Scientist: A leucine on a target helix lies amid the site, within reach of all three nanobody loops. The target is an HTH cro/C1-type domain-containing protein from Streptosporangiaceae.

Target: MHTTTATTRPAIRLRRSQWDRRMNEKGLTTALARAEAIGVSRWTVGRIESGEMRPGEHFIAAVLLARPDMKFEELFEVVEESS

Starting nanobody: QVQLQESGGGLVQAGGSLRLSCAASGNISRRAAWGWYRQAPGKERELVAGIISRRKTIYADSVKGRFTISRDNAKNTVYLQMNSLKPEDTAVYYCAVFDLLRLRISAEDVYWGQGTQVTVSS

Structure prediction before any mutation:
């Protein structure tokens, strides 16, 4: 007999619409341009933008270093997910 | 509360070297990211060098090969070694620290120093 116990844990998601708006305001309109500006691979940017990959600590740090005018909560959100 | 103090700025002739230091008072995560920025009069503040945990570093193209960022976690200090200085490096240099453990608390993501003047004479 299987019983399911649901728990939640925090996860970080990209706020895609706000991300696009803020990057486009800076003229960073492609995944390649964004990757070059923040110092990560184009593949990482593309996968995070598509939702295939979640933003990790390194990606978040690279973004905030490159854009100290932007805040974490502006570009990312903390959500609870069932495990 | 974290406070940052830059030091090591000054007047130097072109071709010379300076080493900037930025010491934090208060608790800083060993996983925090640090950056050096500069702002010349009439210009926007720009990232010069960044250091992310595990020795990942980022440099502006204009300083690659001349500047080196490093950190000493035991002293809560980050350094910028500046070699082959040029007059266009003249600016106020600021350090900042991004406390990555606070990513889930949105109020204060970044702490800034007061800045230190670097002047490179020709």
């Amino acid at each position: 007999m299987h019983t399911t116990t649901a728990t939640t844990r925090p996860a970080i998601r990209l706020r895609r619409s706000q991300w696009d708006r803020r990057m486009n305001e800076k003229g960073l309109t492609t995944a390649l341009a964004r990757a070059e500006a923040i110092g990560v691979s184009r593949w990482t940017v593309g996968r995070i933008e598509s939702g295939e990959m979640r933003p990790g600590e390194h990606f978040i740090a690279a973004v905030l270093l490159a854009r100290p005018d932007m805040k974490f909560e502006e570009l990312f959100e903390v959500v609870e997910e069932s495990s | 509360q974290v406070q940052l103090q830059e030091s090591g700025g000054g007047l130097v002739q072109a071709g010379g070297s300076l080493r900037l230091s930025c010491a934090a008072s208060g608790n800083i995560s060993r996983r925090a990211a640090w950056g050096w920025y500069r702002q010349a009069p009439g210009k926007e503040r720009e990232l010069v060098a960044g250091i992310i945990s595990r020795r990942k570093t980022i440099y502006a193209d204009s300083v690659k090969g001349r500047f080196t960022i490093s950190r000493d976690n035991a002293k809560n200090t980050v350094y910028l070694q500046m070699n082959s200085l040029k007059p266009e490096d003249t600016a106020v240099y600021y350090c900042a620290v991004f406390d990555l453990l606070r990513l889930r608390i949105s109020a204060e993501d970044v702490y800034w120093g007061q800045g230190t003047q670097v002047t490179v004479s020709s």

How do they meet?

Colleague: All structures and outcomes here are computed, not measured. Numbering runs sequentially along each chain, without an antibody scheme. That leucine, target Leu65, touches binder Ala33, Ile52 and Phe98, and its backbone hydrogen-bonds to binder Tyr37. Binder Arg31 forms a salt bridge with target Glu57, while binder Asp109 hydrogen-bonds to the backbone of target Phe72.

Scientist: True or false: mutating the binder with Ile52→Phe in CDR2 and Leu100→Glu in CDR3 favors binding.

Colleague: False; predicted binding is far worse. Originally, Ile52 rests against target His58, Ala61, Ala62 and Leu65, and Leu100 against target Glu57 and Ala61. The variant has no reliable placement. Glu100 may repel Glu57, though neither mutation is isolated.

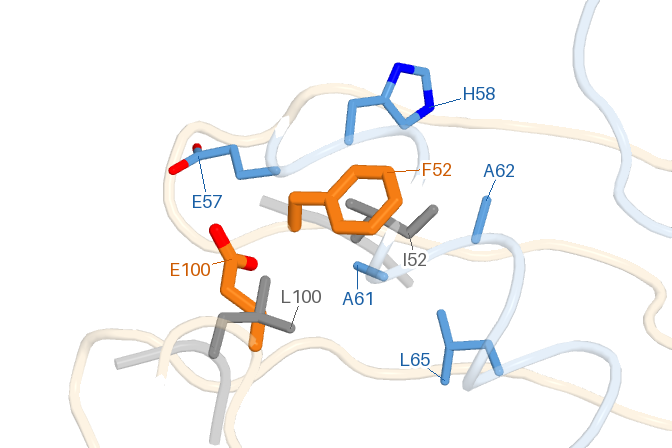
Ile52→Phe and Leu100→Glu, with old side chains gray, new ones orange, and target Glu57, His58, Ala61, Ala62 and Leu65 blue. Here and below, any dashes link polar atoms that lie close in one sampled model; some don't hold up in repeat predictions, and the text doesn't count them.

Scientist: My budget covers only variants expected to improve binding. Does Phe98→Leu with Arg104→Tyr, both in CDR3, qualify?

Colleague: It qualifies; predicted binding rises, and this becomes the working design. Phe98 touches target Leu64, Leu65 and Pro68, whereas the smaller leucine settles against Ala61 and Leu64. Position 104 moves from target Pro10 to Ile12. Either mutation could fit this nonpolar surface better.

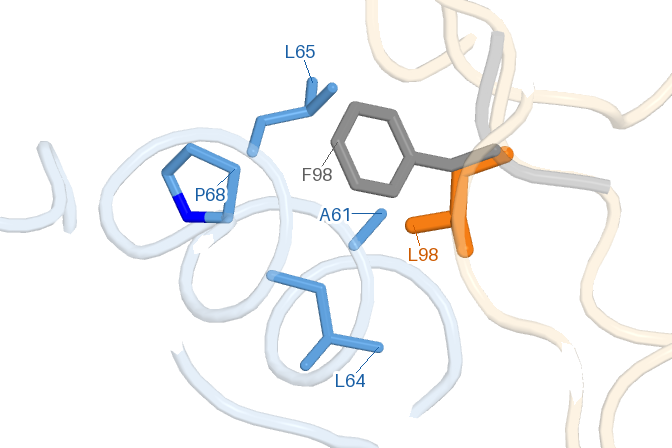
Phe98→Leu beside target Ala61, Leu64, Leu65 and Pro68.

Scientist: Would it bind better or worse after Ala33→Thr in CDR1 and Ile52→Thr?

Colleague: Much worse, by prediction. Ala33 normally meets target Leu65, and Ile52 covers target His58, Ala61 and Ala62, but no convincing complex emerges now. Hydroxyl groups may be unwelcome on this largely hydrophobic patch.

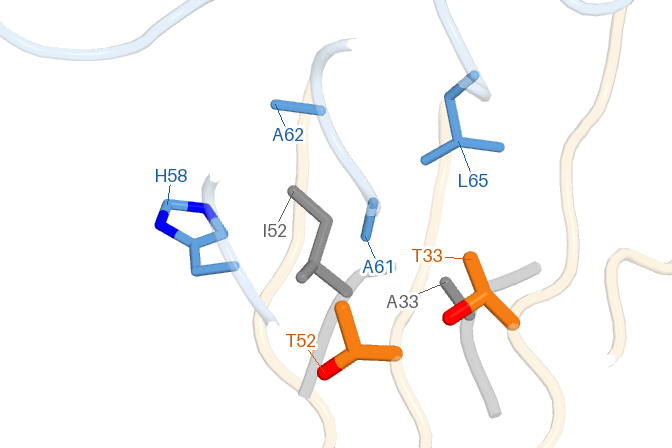
Ile52→Thr and Ala33→Thr beside target His58, Ala61, Ala62 and Leu65.

Scientist: True or false: Ile52→Glu with Tyr104→Arg improves on the working design.

Colleague: False; modelled binding falls sharply. Glu52 hydrogen-bonds to target His58 but gives up isoleucine's packing on the alanines, Arg104 loses target Ile12, and the binder shifts. A polar bond seems poor compensation for that nonpolar contact.

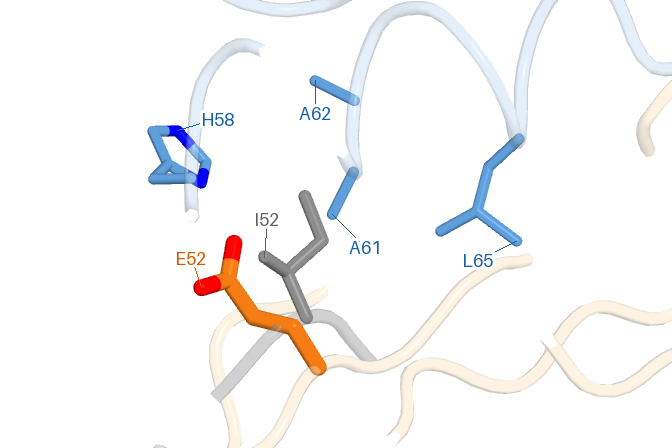
Ile52→Glu near target His58, Ala61, Ala62 and Leu65.

Scientist: Does Ala33→Val with Leu103→Gly in CDR3 earn a place in my budget?

Colleague: It doesn't; predicted binding goes down. Valine reaches target Ala61 as well as Leu65, but glycine lacks a side chain to replace leucine against target Phe72. The binder also shifts, bringing its Glu108 near the like-charged target Glu73. Either mutation could be responsible.

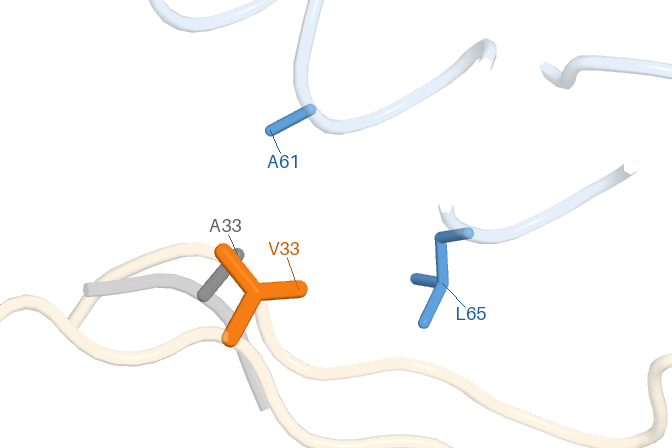
Ala33→Val next to target Ala61 and Leu65.

Scientist: Better or worse after Ser53→Gly in CDR2 and Leu98→His?

Colleague: Worse, the predictions say. Position 53 loses only a glancing touch on target His58. Position 98 keeps target Leu64 and trades Ala61 for Leu65. Despite added packing elsewhere, polar histidine may suit this patch less, or glycine may loosen CDR2.

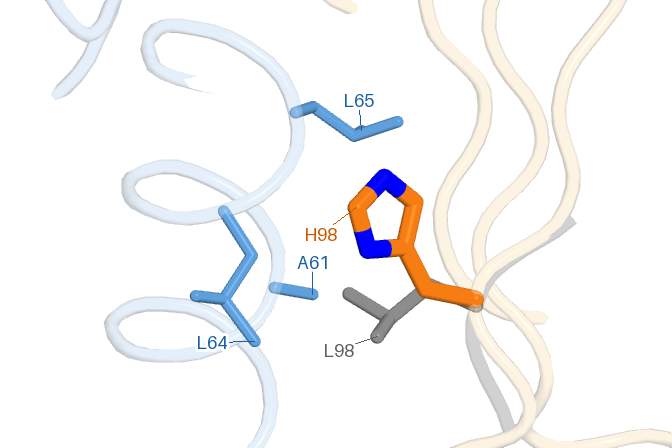
Leu98→His with target Ala61, Leu64 and Leu65.

Scientist: True or false: Ile52→Leu with Ile58→Ser, both in CDR2, favors binding.

Colleague: False; the pair is predicted to weaken it. Leu52 gains target Leu65 but lets go of target His58, and the short serine loses binder Ile58's contact with target Ala62. Thinner coverage of the helix is a plausible cause.

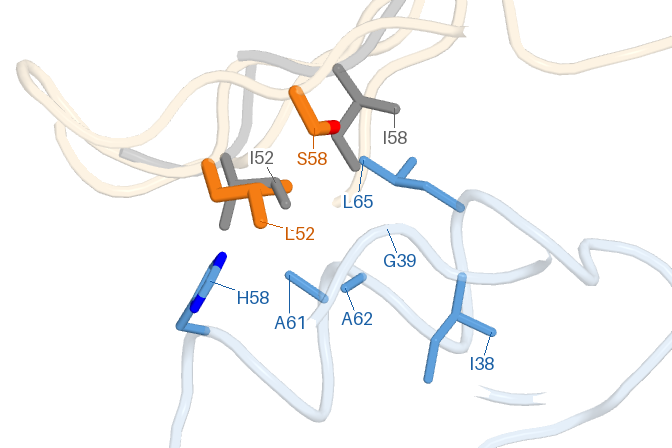
Ile52→Leu and Ile58→Ser near target His58, Ala61, Ala62 and Leu65.

Scientist: Is Lys56→His in CDR2 with Leu98→Asp worth funding?

Colleague: No; computed binding drops steeply. Lys56 only grazes target His58, while Leu98 lies against target Ala61 and Leu64. The variant cannot be placed with confidence, perhaps because burying aspartate's charge there is costly.

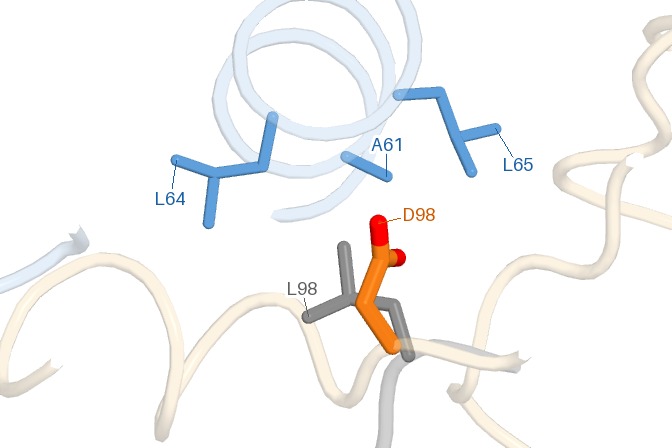
Leu98→Asp overlaid on the working design's pose, with target Ala61, Leu64 and Leu65.

Scientist: Would binding be better or worse after Lys56→Tyr and, in CDR3, Asp109→Lys?

Colleague: Neither; it is predicted to be similar, so the working design stays. Tyr56 leans more fully on target His58. Lys109 loses aspartate's hydrogen bond to the target Phe72 backbone, but binder Glu108 takes it over, which may cushion the change.

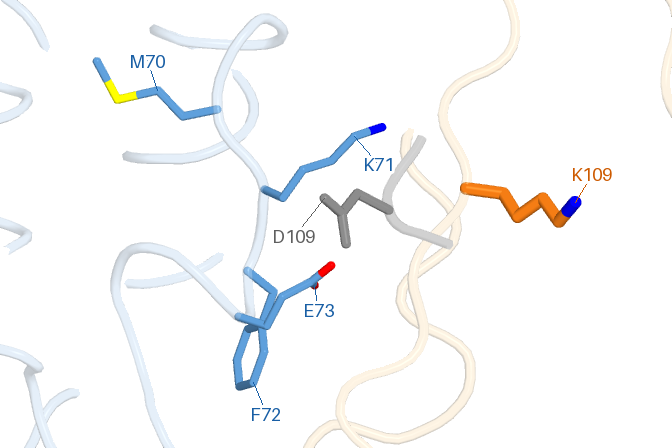
Asp109→Lys beside target Met70, Lys71, Phe72 and Glu73.

Scientist: True or false: Ile52→Phe with Ile58→Lys favors binding.

Colleague: True, as modelled, and both join the working design. Phe52 keeps target His58, Ala61 and Ala62 and adds Leu65. Binder position 58 leaves Ala62 to reach target Ile38 and Gly39, hydrogen-bonding to the Ile38 backbone. Both may help, and Leu100→Glu now looks the likelier culprit in the first variant.

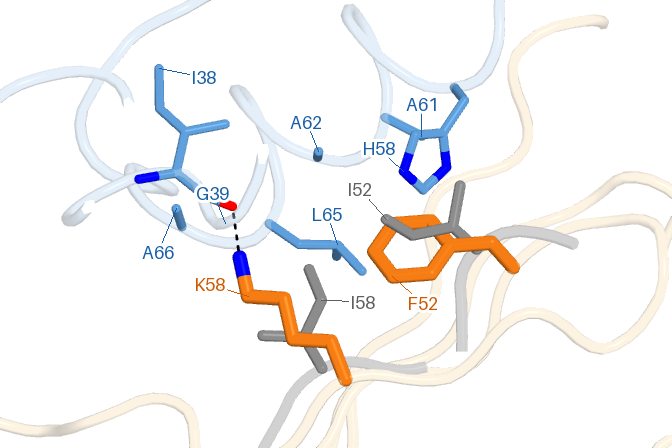
Ile52→Phe and Ile58→Lys with target Ile38, Gly39, His58, Ala61, Ala62 and Leu65.

Scientist: Does Leu100→Phe with Ile105→Phe, both in CDR3, qualify for the budget?

Colleague: It doesn't; expected binding is far weaker. Phe100 retains leucine's contacts with target Glu57 and Ala61 and adds Ile60, while position 105 has no lasting contact before or after. The contacts don't explain this loss.

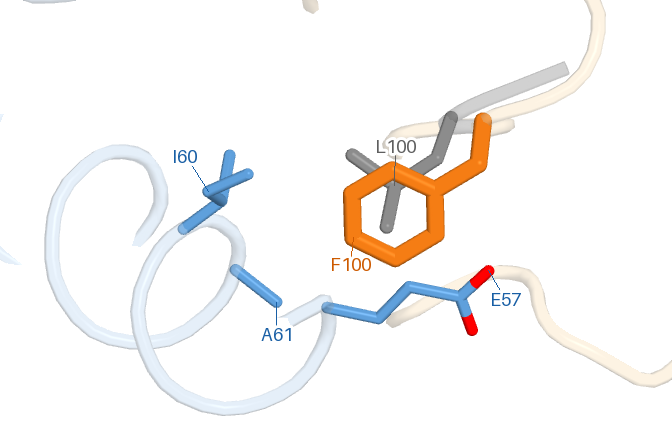
Leu100→Phe near target Glu57, Ile60 and Ala61.

Scientist: Better or worse with Lys56→Ser and, in CDR3, Ala107→Ser?

Colleague: Far worse, according to the prediction. In the current working design, Lys56 lies against target His58, which serine scarcely reaches. Position 107 brushes target Lys71 either way, so the shortening at 56 is the stronger suspect.

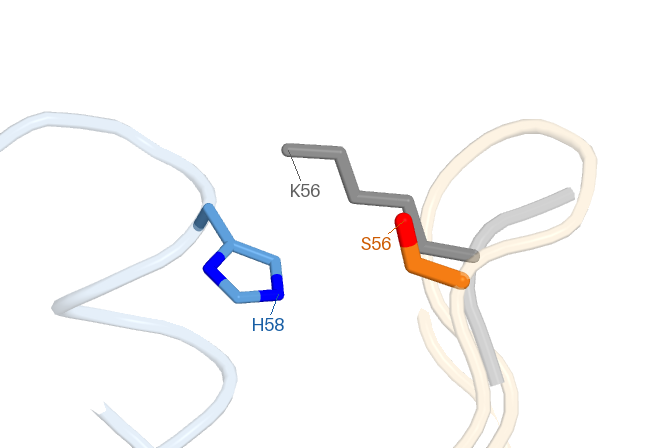
Lys56→Ser next to target His58.

Scientist: True or false: Leu103→Gly with Ala107→Ser strengthens binding.

Colleague: False; computed binding declines. Position 107 still just skims target Lys71, while glycine again removes the packing against target Phe72. Both variants with Gly103 lose ground, suggesting that leucine's hydrophobic contact matters.

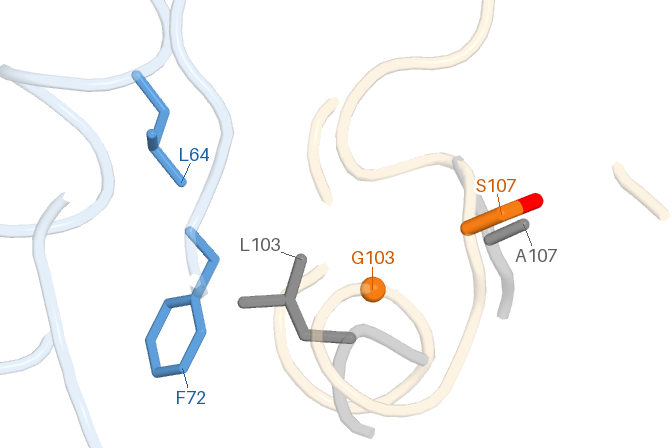
Leu103→Gly and Ala107→Ser with target Leu64 and Phe72.

Scientist: Should I spend on Gly35→Ser in CDR1 with Asp109→Ala?

Colleague: No; predicted binding falls a long way, with no dependable arrangement of the complex. Alanine cannot supply aspartate's hydrogen bond to the target Phe72 backbone, and serine may crowd target Leu65, which Gly35 lightly touches. Since the Lys109 variant is tolerated, losing aspartate may not be the whole explanation.

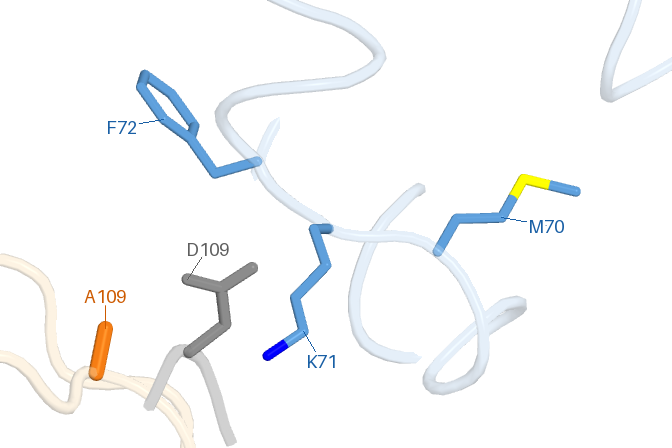
Asp109→Ala overlaid on the working design's pose, with target Met70, Lys71 and Phe72.

Scientist: Would it bind better or worse after Ala107→Ser and Val110→Leu in CDR3?

Colleague: Better, by prediction, and both are carried forward. Val110 has no stable target contact, but the longer leucine reaches target Pro68. Position 107 remains marginal beside target Lys71. The added nonpolar packing is the likelier cause, though it isn't isolated.

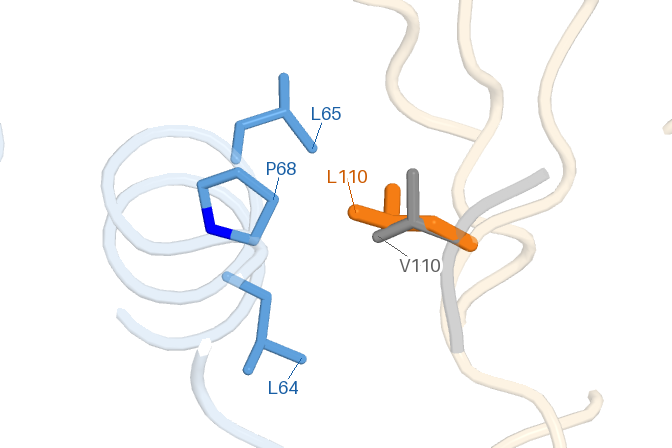
Val110→Leu beside target Leu64, Leu65 and Pro68.

Scientist: True or false: Leu100→Phe with Tyr104→Arg improves on this working design.

Colleague: False; modelled binding is about the same, and neither is kept. Phe100 again adds target Ile60, and arginine rests on target Val78 as tyrosine now does. More contact evidently need not bring a predicted gain.

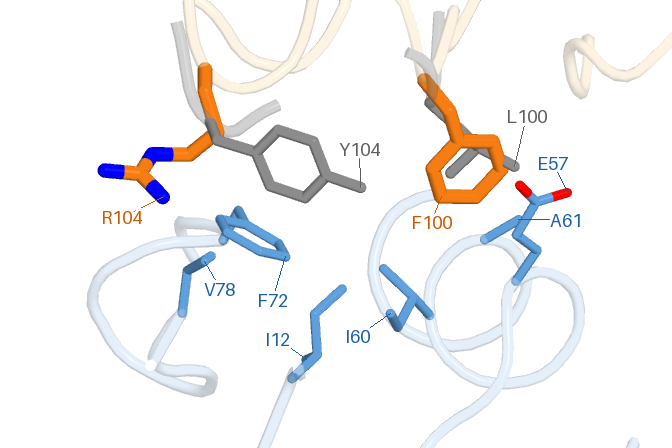
Leu100→Phe and Tyr104→Arg with target Glu57, Ile60, Ala61 and Val78.

Scientist: Does Tyr104→Arg with Ile105→Phe make the budget?

Colleague: It doesn't; predicted binding is roughly flat. Arg104 loses target Val78 here, and position 105 still has no consistent partner. Phe100 and Phe105 are each tolerated alongside Arg104, so their large joint loss may depend on the pairing or the earlier background.

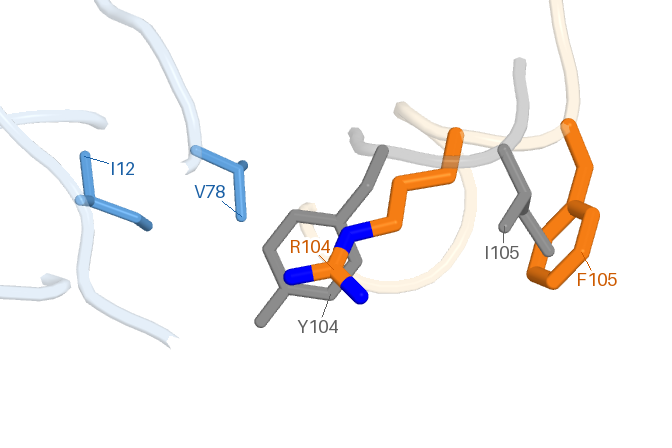
Tyr104→Arg and Ile105→Phe with target Ile12 and Val78.

Scientist: Better or worse after Gly50→Asp in CDR2 and Leu110→Ile?

Colleague: Much worse, as computed, and the binder finds no trustworthy position. Gly50 normally sits just within reach of target Leu65, so aspartate may force bulk and charge against it. Isoleucine might also disturb Leu110's fit on target Pro68.

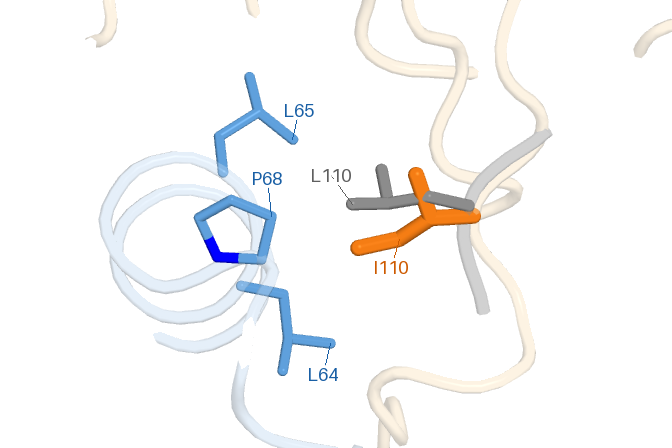
Leu110→Ile overlaid on the working design's pose, with target Leu64, Leu65 and Pro68.

Scientist: Which design comes out best overall?

Colleague: The one carrying Ile52→Phe, Ile58→Lys, Phe98→Leu, Arg104→Tyr, Ala107→Ser and Val110→Leu. It is predicted to bind far better than the start, with a confidently modelled interface.

Final sequence: QVQLQESGGGLVQAGGSLRLSCAASGNISRRAAWGWYRQAPGKERELVAGIFSRRKTKYADSVKGRFTISRDNAKNTVYLQMNSLKPEDTAVYYCAVLDLLRLYISSEDLYWGQGTQVTVSS

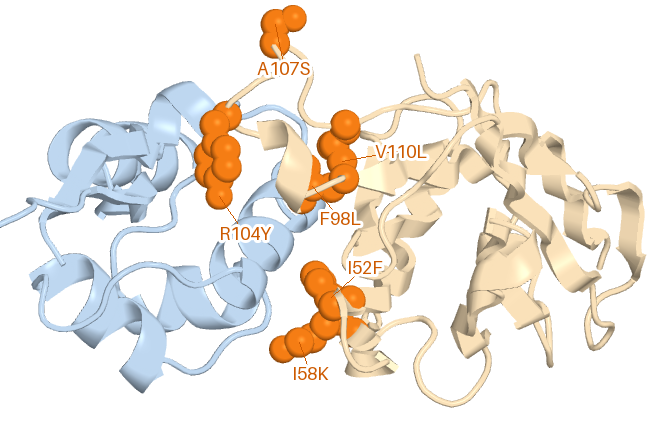
The whole final complex, with the target pale blue, the binder pale orange and side chains that differ from the start as orange spheres.

Scientist: So what does this target want from a binder?

Colleague: The predictions favor hydrophobic cover over target Ala61, Ala62, Leu64 and Leu65, supplied by the binder's aromatic Phe52, aliphatic Leu98 and Leu100, and small Ala33. Binder Leu103 extends that cover to target Phe72, and binder Leu110 joins framework Tyr37 and Trp112 around target Pro68.

At the rim, they favor long side chains at binder 56 and 58, reaching target His58 and Gly39 respectively. The best design also retains binder Arg31's salt bridge to target Glu57 and a CDR3 hydrogen bond to the target Phe72 backbone. Binder position 104 appears more forgiving.

They argue against polar or acidic replacements at binder 33, 52, 98 and 100, against trimming 56, 58 or 103 to serine or glycine, and possibly against enlarging Gly35 or Gly50. Because the mutations come in pairs, each preference is an inference, but together they point to a snug nonpolar center with charges kept at the edge.